The target is a MAE-28990/MAE-18760-like HEPN domain-containing protein from Pseudomonadota.

Target sequence: MPLPDFDLPDRSLPLELIWPAVGNPVAILRFERPTQWREFVASMALDAAIPDIVRLKFERALKLFLLGWLDADLLKGAELVALTALELALRDQYGKIVAPIASRKIKPGSPEAMMVPAPRYSFKALLRYMVEGDGLTDDALPMIVRCRGTAIGQLTGSMKPTLDERRNALAHGDPFDGMPTSGLVELVRDLISFAYRDRLGTSPGLPHNAS

Starting binder: SDLEMAYAILYNYKYFGGGKLSKEIIKIIKKGLKELEKFLKKLEEEDDDEDSEEIKEKYEELEKEFKKLLKIAEENE

Co-folded model of the target and the binder:
């Protein structure tokens, strides 16, 4: 159990979030008891196979999210920390693709001459690479499959605001960010999991592919 | 607040590609829009400095987005 055992008091009114749910990207979740909230937050944990440097940073976001029971402003902080964990994950997974090209020392005819840089090293470029270079689709994101929605455009820029623009708005103070109810932390969990999918072992019991 | 909840609804709708707008969700959007229109009326009664105009423009755009979302909800009843 990675989440701390903070004493969360009863609330006089349920905590309500707008969150993607079964069949509907726009649903209201209600948490009447602290145990319901703990279970919800714990359900967004990353797999233990994901590298500690990424997993521990995302767990920091979940700690803030858990404490959002006491003060909703902490939910906003959780979103920003989650996005920093995502950026770290993408740099770890995709940054190696571009390092030889970024040196500008690539010899003509070398194997590196054919590498596509993901390589702007910007968060925006890394997000775009997830889709265009690494083949991410909505079908690979459990939250998106669950709600029958879409997230791909947020990464590629065909839908605005993009995830990069969302990170920037949170960092600079957006007057309309009063509720972190977009499902962003869960989306980030799914994106990190996709990036590290080769490390995530197949579960016993069901084949993961036809081959 | 009602406005904060309405904003979260708008964001989820736009960000994740739509969805069904339940009667409860529509009610929250309407309450949020009412709060926003009240706030905009107060801004129109204040001085016309540059900071006030910028904030007013952002809230007017938000008002347009809420109205657009309600129209979609009415068409899908």

Every structure here is predicted, and every effect on binding is a computed judgment of the modelled interface, not a measurement.

The first variant is L3W, at a position in the binder's first helix with no steady target contact. The modelled interaction is essentially unchanged. Tryptophan finds no lasting partner either, and although binder K58 loses contact with target F176, this seems to matter little. The starting design remains the running best.

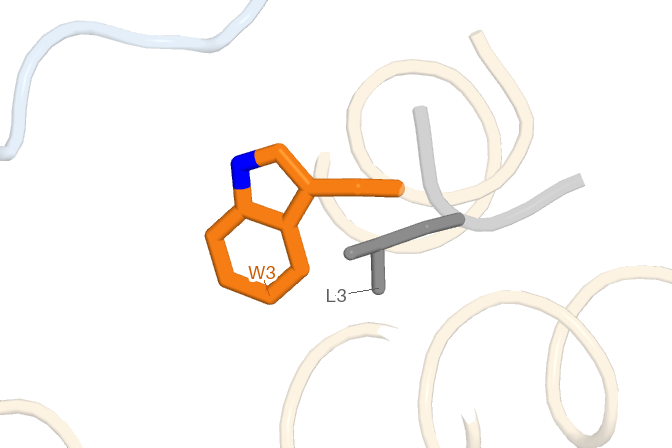
L3W, with the old side chain in gray and the new one in orange; target residues, blue in the close-ups, are too distant to appear here. Only one of the repeated predictions is pictured each time, with dashes for its possible hydrogen bonds; the discussion ignores those that don't recur across predictions.

I9M changes a first-helix isoleucine that rests against target I18 and V26. The modelled interaction gets weaker. Methionine keeps I18 but trades V26 for target I28, which binder I25 stops touching. A compact, branched side chain probably fits this hydrophobic patch better than a long, flexible one.

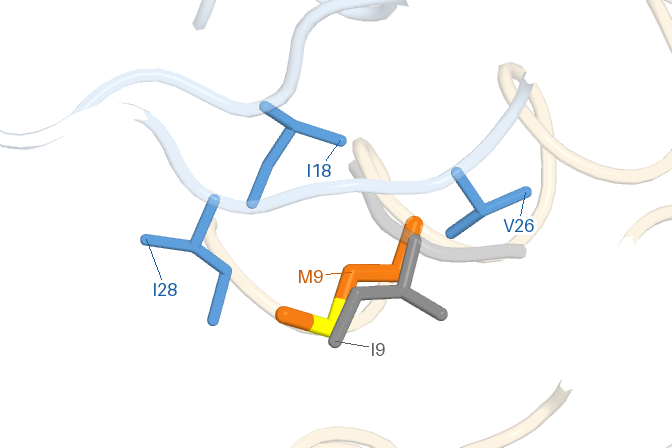
I9M beside target I18, V26 and I28.

Next comes F16Y+I26V. Binder F16 sits among target P20, P25, M143, I144 and S182, with a backbone-to-backbone hydrogen bond to T150, while binder I26, in the second helix, has no steady target contact. The calculation favors this pair, and it becomes the running best. Tyrosine keeps the hydrophobic contacts and the T150 bond, and adds a hydrogen bond to the S182 backbone. V26 stays off the interface, so the tyrosine is the likelier contributor, though neither mutation is tried alone.

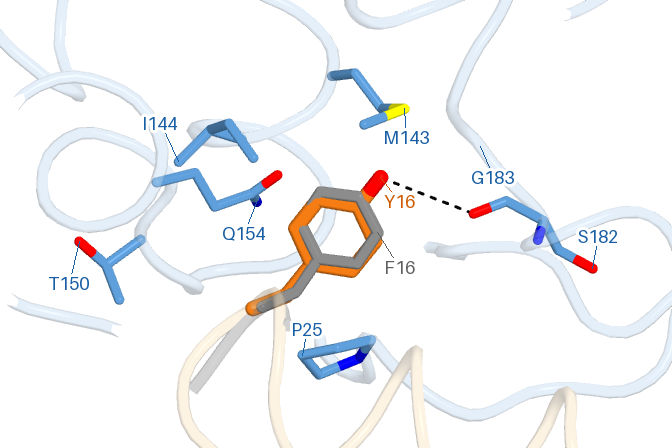
F16Y with target P25, M143, I144, T150 and S182.

G19K replaces a glycine in the binder loop after the first helix, where it grazes target N24, P25 and V26. This variant is disfavored by the calculation. Lysine makes no steady contact, and the backbone hydrogen bond from binder K20 to target N24 disappears. Binder N12 gains contacts with target V26 and S182, but the loop may depend on glycine's backbone freedom.

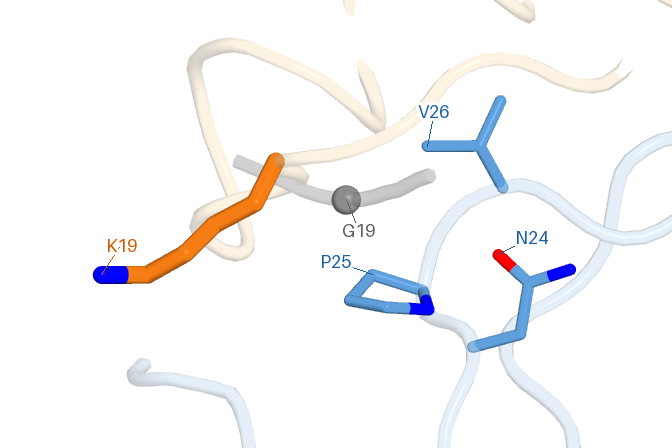
G19K near target N24, P25 and V26.

A8G removes the first-helix methyl group that lies against target I18. The modelled interaction weakens. Glycine hardly reaches I18, and its poor helix propensity may add to the cost.

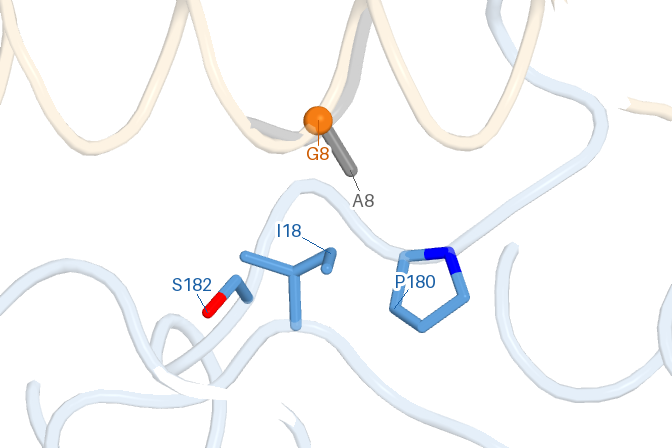
A8G with target I18, P180 and S182.

Y13H+Y16Q changes two binder tyrosines: Y13 leans on target V26, and Y16 occupies the pocket formed by target P20, P25, M143 and I144. The modelled interaction becomes far weaker. Histidine only brushes V26, glutamine retains just P25, and the hydrogen bonds to target T150, S182 and N24 are gone. Emptying the hydrophobic pocket is a plausible main cause, but the two mutations cannot be separated.

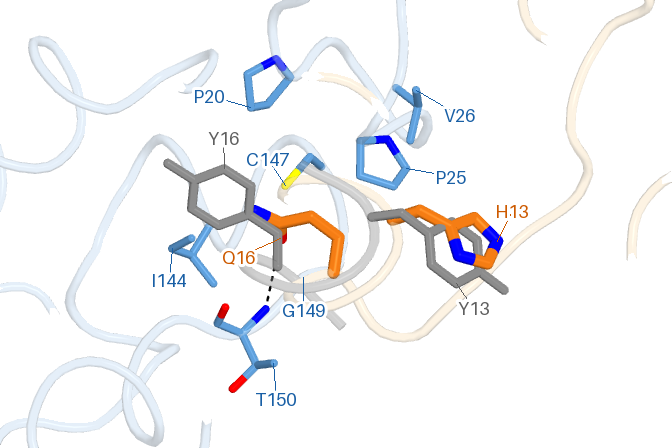
Y13H+Y16Q with target P20, P25, V26, I144 and T150.

In N12Q+Y59N, the original asparagine touches target I18 and S182 and hydrogen-bonds to the P25 backbone, while the third-helix tyrosine lies against target F176. The calculation disfavors the combination. Glutamine keeps the P25 bond, reaches target P20, and adds hydrogen bonds to S182 and the W19 backbone. N59 loses F176, however, and binder E4 and I28 lose target M179 and I28, respectively. The lost packing may outweigh the new bonds, so this says little about glutamine alone.

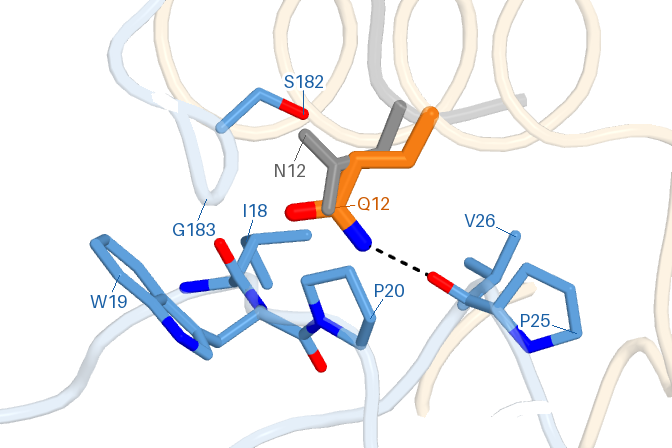
N12Q among target I18, W19, P20, P25 and S182.

E4Y+A8K alters first-helix residues that contact target M179 and I18, respectively. Predicted binding gets weaker. Both replacements keep those partners, binder N12 gains a hydrogen bond to the target S182 backbone, and binder Y15 reaches target T181, so the contacts do not explain the decline. Lysine's charge may suit the I18 surface poorly, or losing glutamate may hurt near target K76.

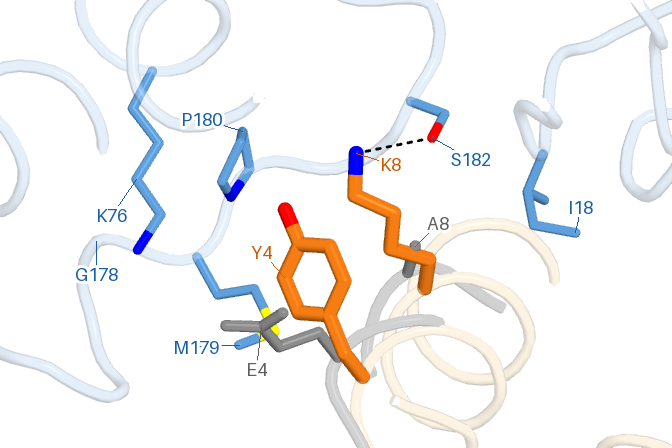
E4Y+A8K with target I18, K76, M179 and P180.

Y13L swaps the binder ring resting on target V26 for an aliphatic side chain. The result is a weaker modelled interaction. Leucine still touches V26, but binder I9 loses that residue, Y16 loses target P25, and K20 loses its bond to target N24. The tyrosine may brace this whole corner of the interface.

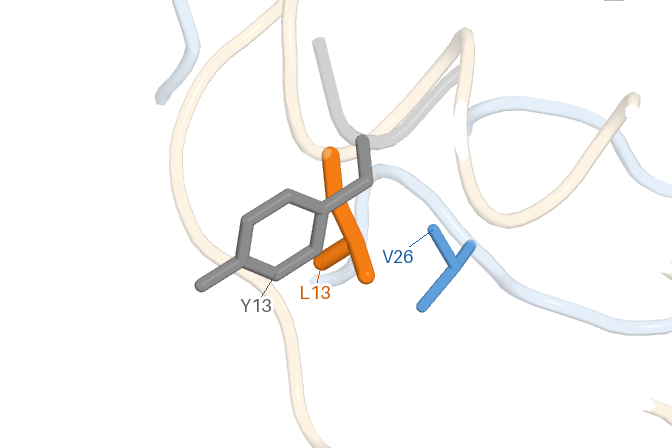
Y13L next to target V26.

E4I+E24F removes two binder glutamates. E4 touches target M179, while E24, in the second helix, lies against target I28 and forms a salt bridge with R30, despite the like charge of target E16 nearby. The pair is disfavored by the calculation. The new side chains keep M179 and I28, but the salt bridge goes, as does binder I28's contact with target I28. The charge pair may be worth more than added hydrophobicity, although E4I could share the blame.

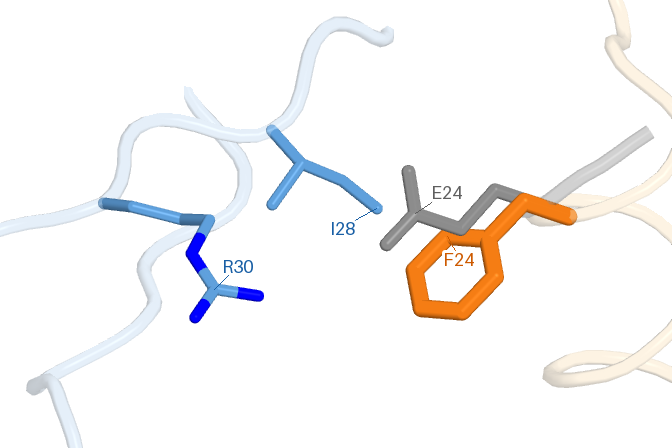
E24F beside target I28 and R30.

N12I puts a nonpolar side chain where binder asparagine touches target I18 and S182 and bonds to the P25 backbone. The modelled interaction gets weaker. Isoleucine contacts target I18, W19, P25, V26 and S182, but its side chain cannot hydrogen-bond. Covering a polar backbone group without satisfying it probably costs more than the extra packing returns.

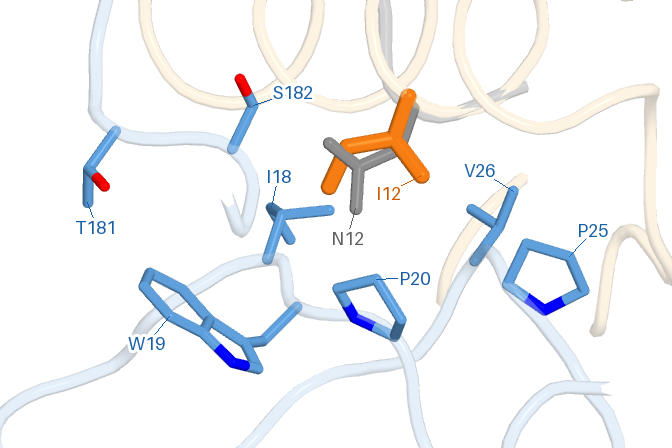
N12I among target I18, W19, P25, V26 and S182.

G19S adds a small side chain to the binder loop glycine that skims target N24, P25 and V26. The calculation prefers the running best. Serine makes the same faint contacts, and binder N12 again gains contacts with V26 and S182, but Y16 loses P25 and K20 loses its N24 bond. Since lysine also breaks that bond, the loop likely needs a conformation best suited to glycine.

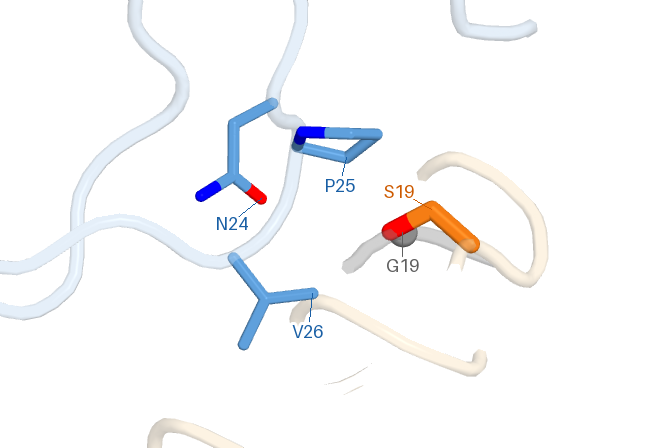
G19S near target N24, P25 and V26.

Y16W enlarges the binder ring lodged among target P20, P25, M143 and I144 and bonded to the S182 backbone. The modelled interaction comes out weaker. Tryptophan keeps all of tyrosine's interactions and also reaches target A151, Q154, G183 and L187, so the contacts offer no clear explanation. The pocket may be too tight for it.

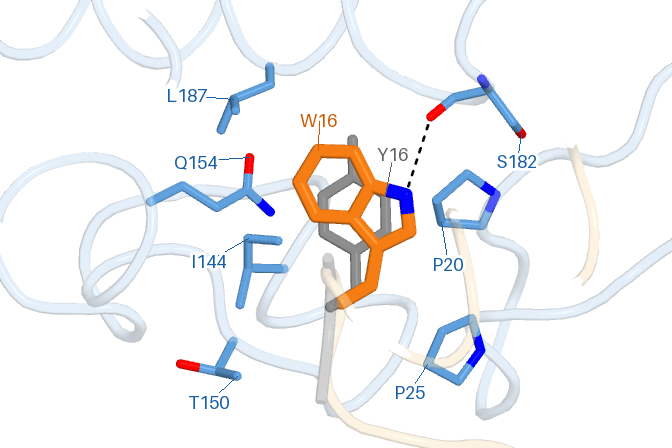
Y16W with target P20, P25, I144, Q154, S182 and L187.

A8Y+E24L changes the binder alanine on target I18 and the glutamate that touches target I28 and pairs with R30. This variant is disfavored too. Tyrosine adds target P180, leucine keeps I28, and binder N12 and Y15 gain hydrogen bonds to the backbones of target S182 and P161. As in E4I+E24F, though, the salt bridge and binder I28's contact vanish. That shared loss is suggestive, but crowding at position 8 could also contribute.

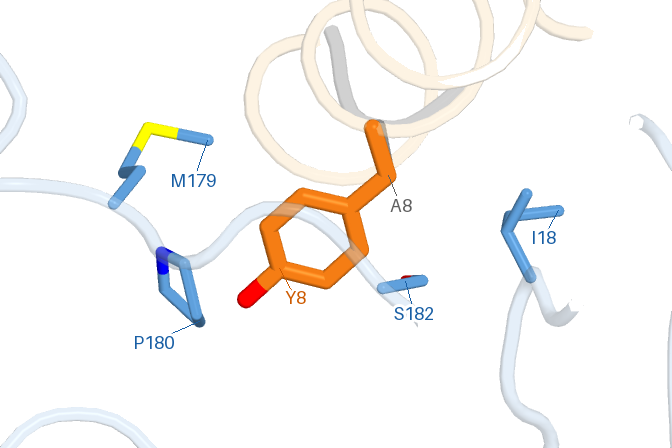
A8Y with target I18, M179, P180 and S182.

Y15A trims a first-helix tyrosine that lies against target Q154 and P161 and hydrogen-bonds to Q154 through its backbone. The modelled interaction gets stronger, making this the running best. Alanine keeps the backbone bond and the P161 contact, and binder K14 now reaches P161 too. Removing the ring may let the helix settle more comfortably against this target loop.

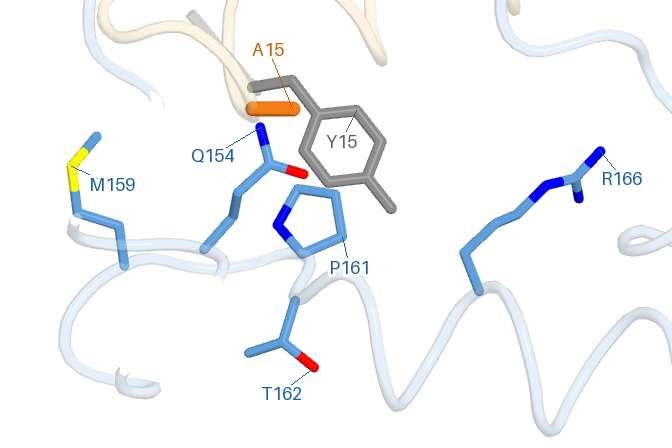
Y15A with target Q154, M159, P161, T162 and R166.

The overall best design carries Y15A+F16Y+I26V. The calculation favors it over the start by a large margin, and its interface is predicted with confidence.

Final binder: SDLEMAYAILYNYKAYGGGKLSKEIVKIIKKGLKELEKFLKKLEEEDDDEDSEEIKEKYEELEKEFKKLLKIAEENE

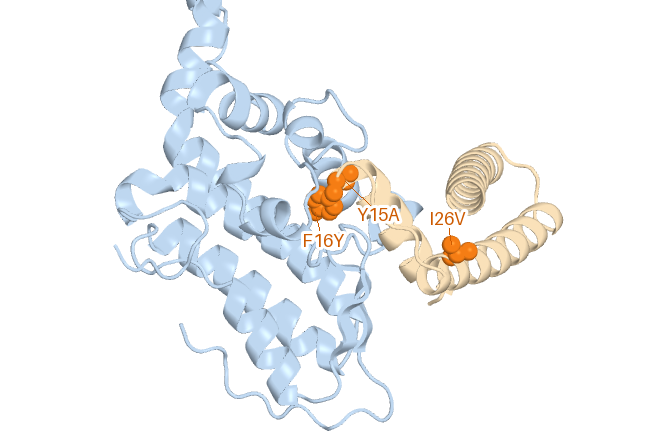
The final complex, with the target in pale blue, the binder in pale orange and side chains that differ from the start as orange spheres.

Against this target, the predictions favor a closely fitted first helix. Binder position 16 suits a single aromatic ring in the P20, P25, M143 and I144 pocket. Tyrosine appears in the best design, though its S182 hydrogen bond is absent from the final model. Position 12 favors a hydrogen-bond donor such as asparagine for the target's P25 backbone, and position 15 favors alanine, with its backbone bonded to target Q154. Binder A8 and I9 suit target I18, while Y13 and G19 appear to support the loop that bonds to target N24.

Around that core, the best model keeps binder E4 and E24 paired with target K76 and R30, Y11 against target P161 and R166, and K58, Y59 and L62 on target F176, although none of these is tested alone. The predictions argue against glycine at 8, methionine at 9, isoleucine at 12, leucine at 13, tryptophan at 16 and adding a side chain at 19. Less certainly, they disfavor bulk at 8, a nonpolar residue at 24 and losing the rings at 16 or 59. Extra contacts alone are a poor guide to predicted binding here.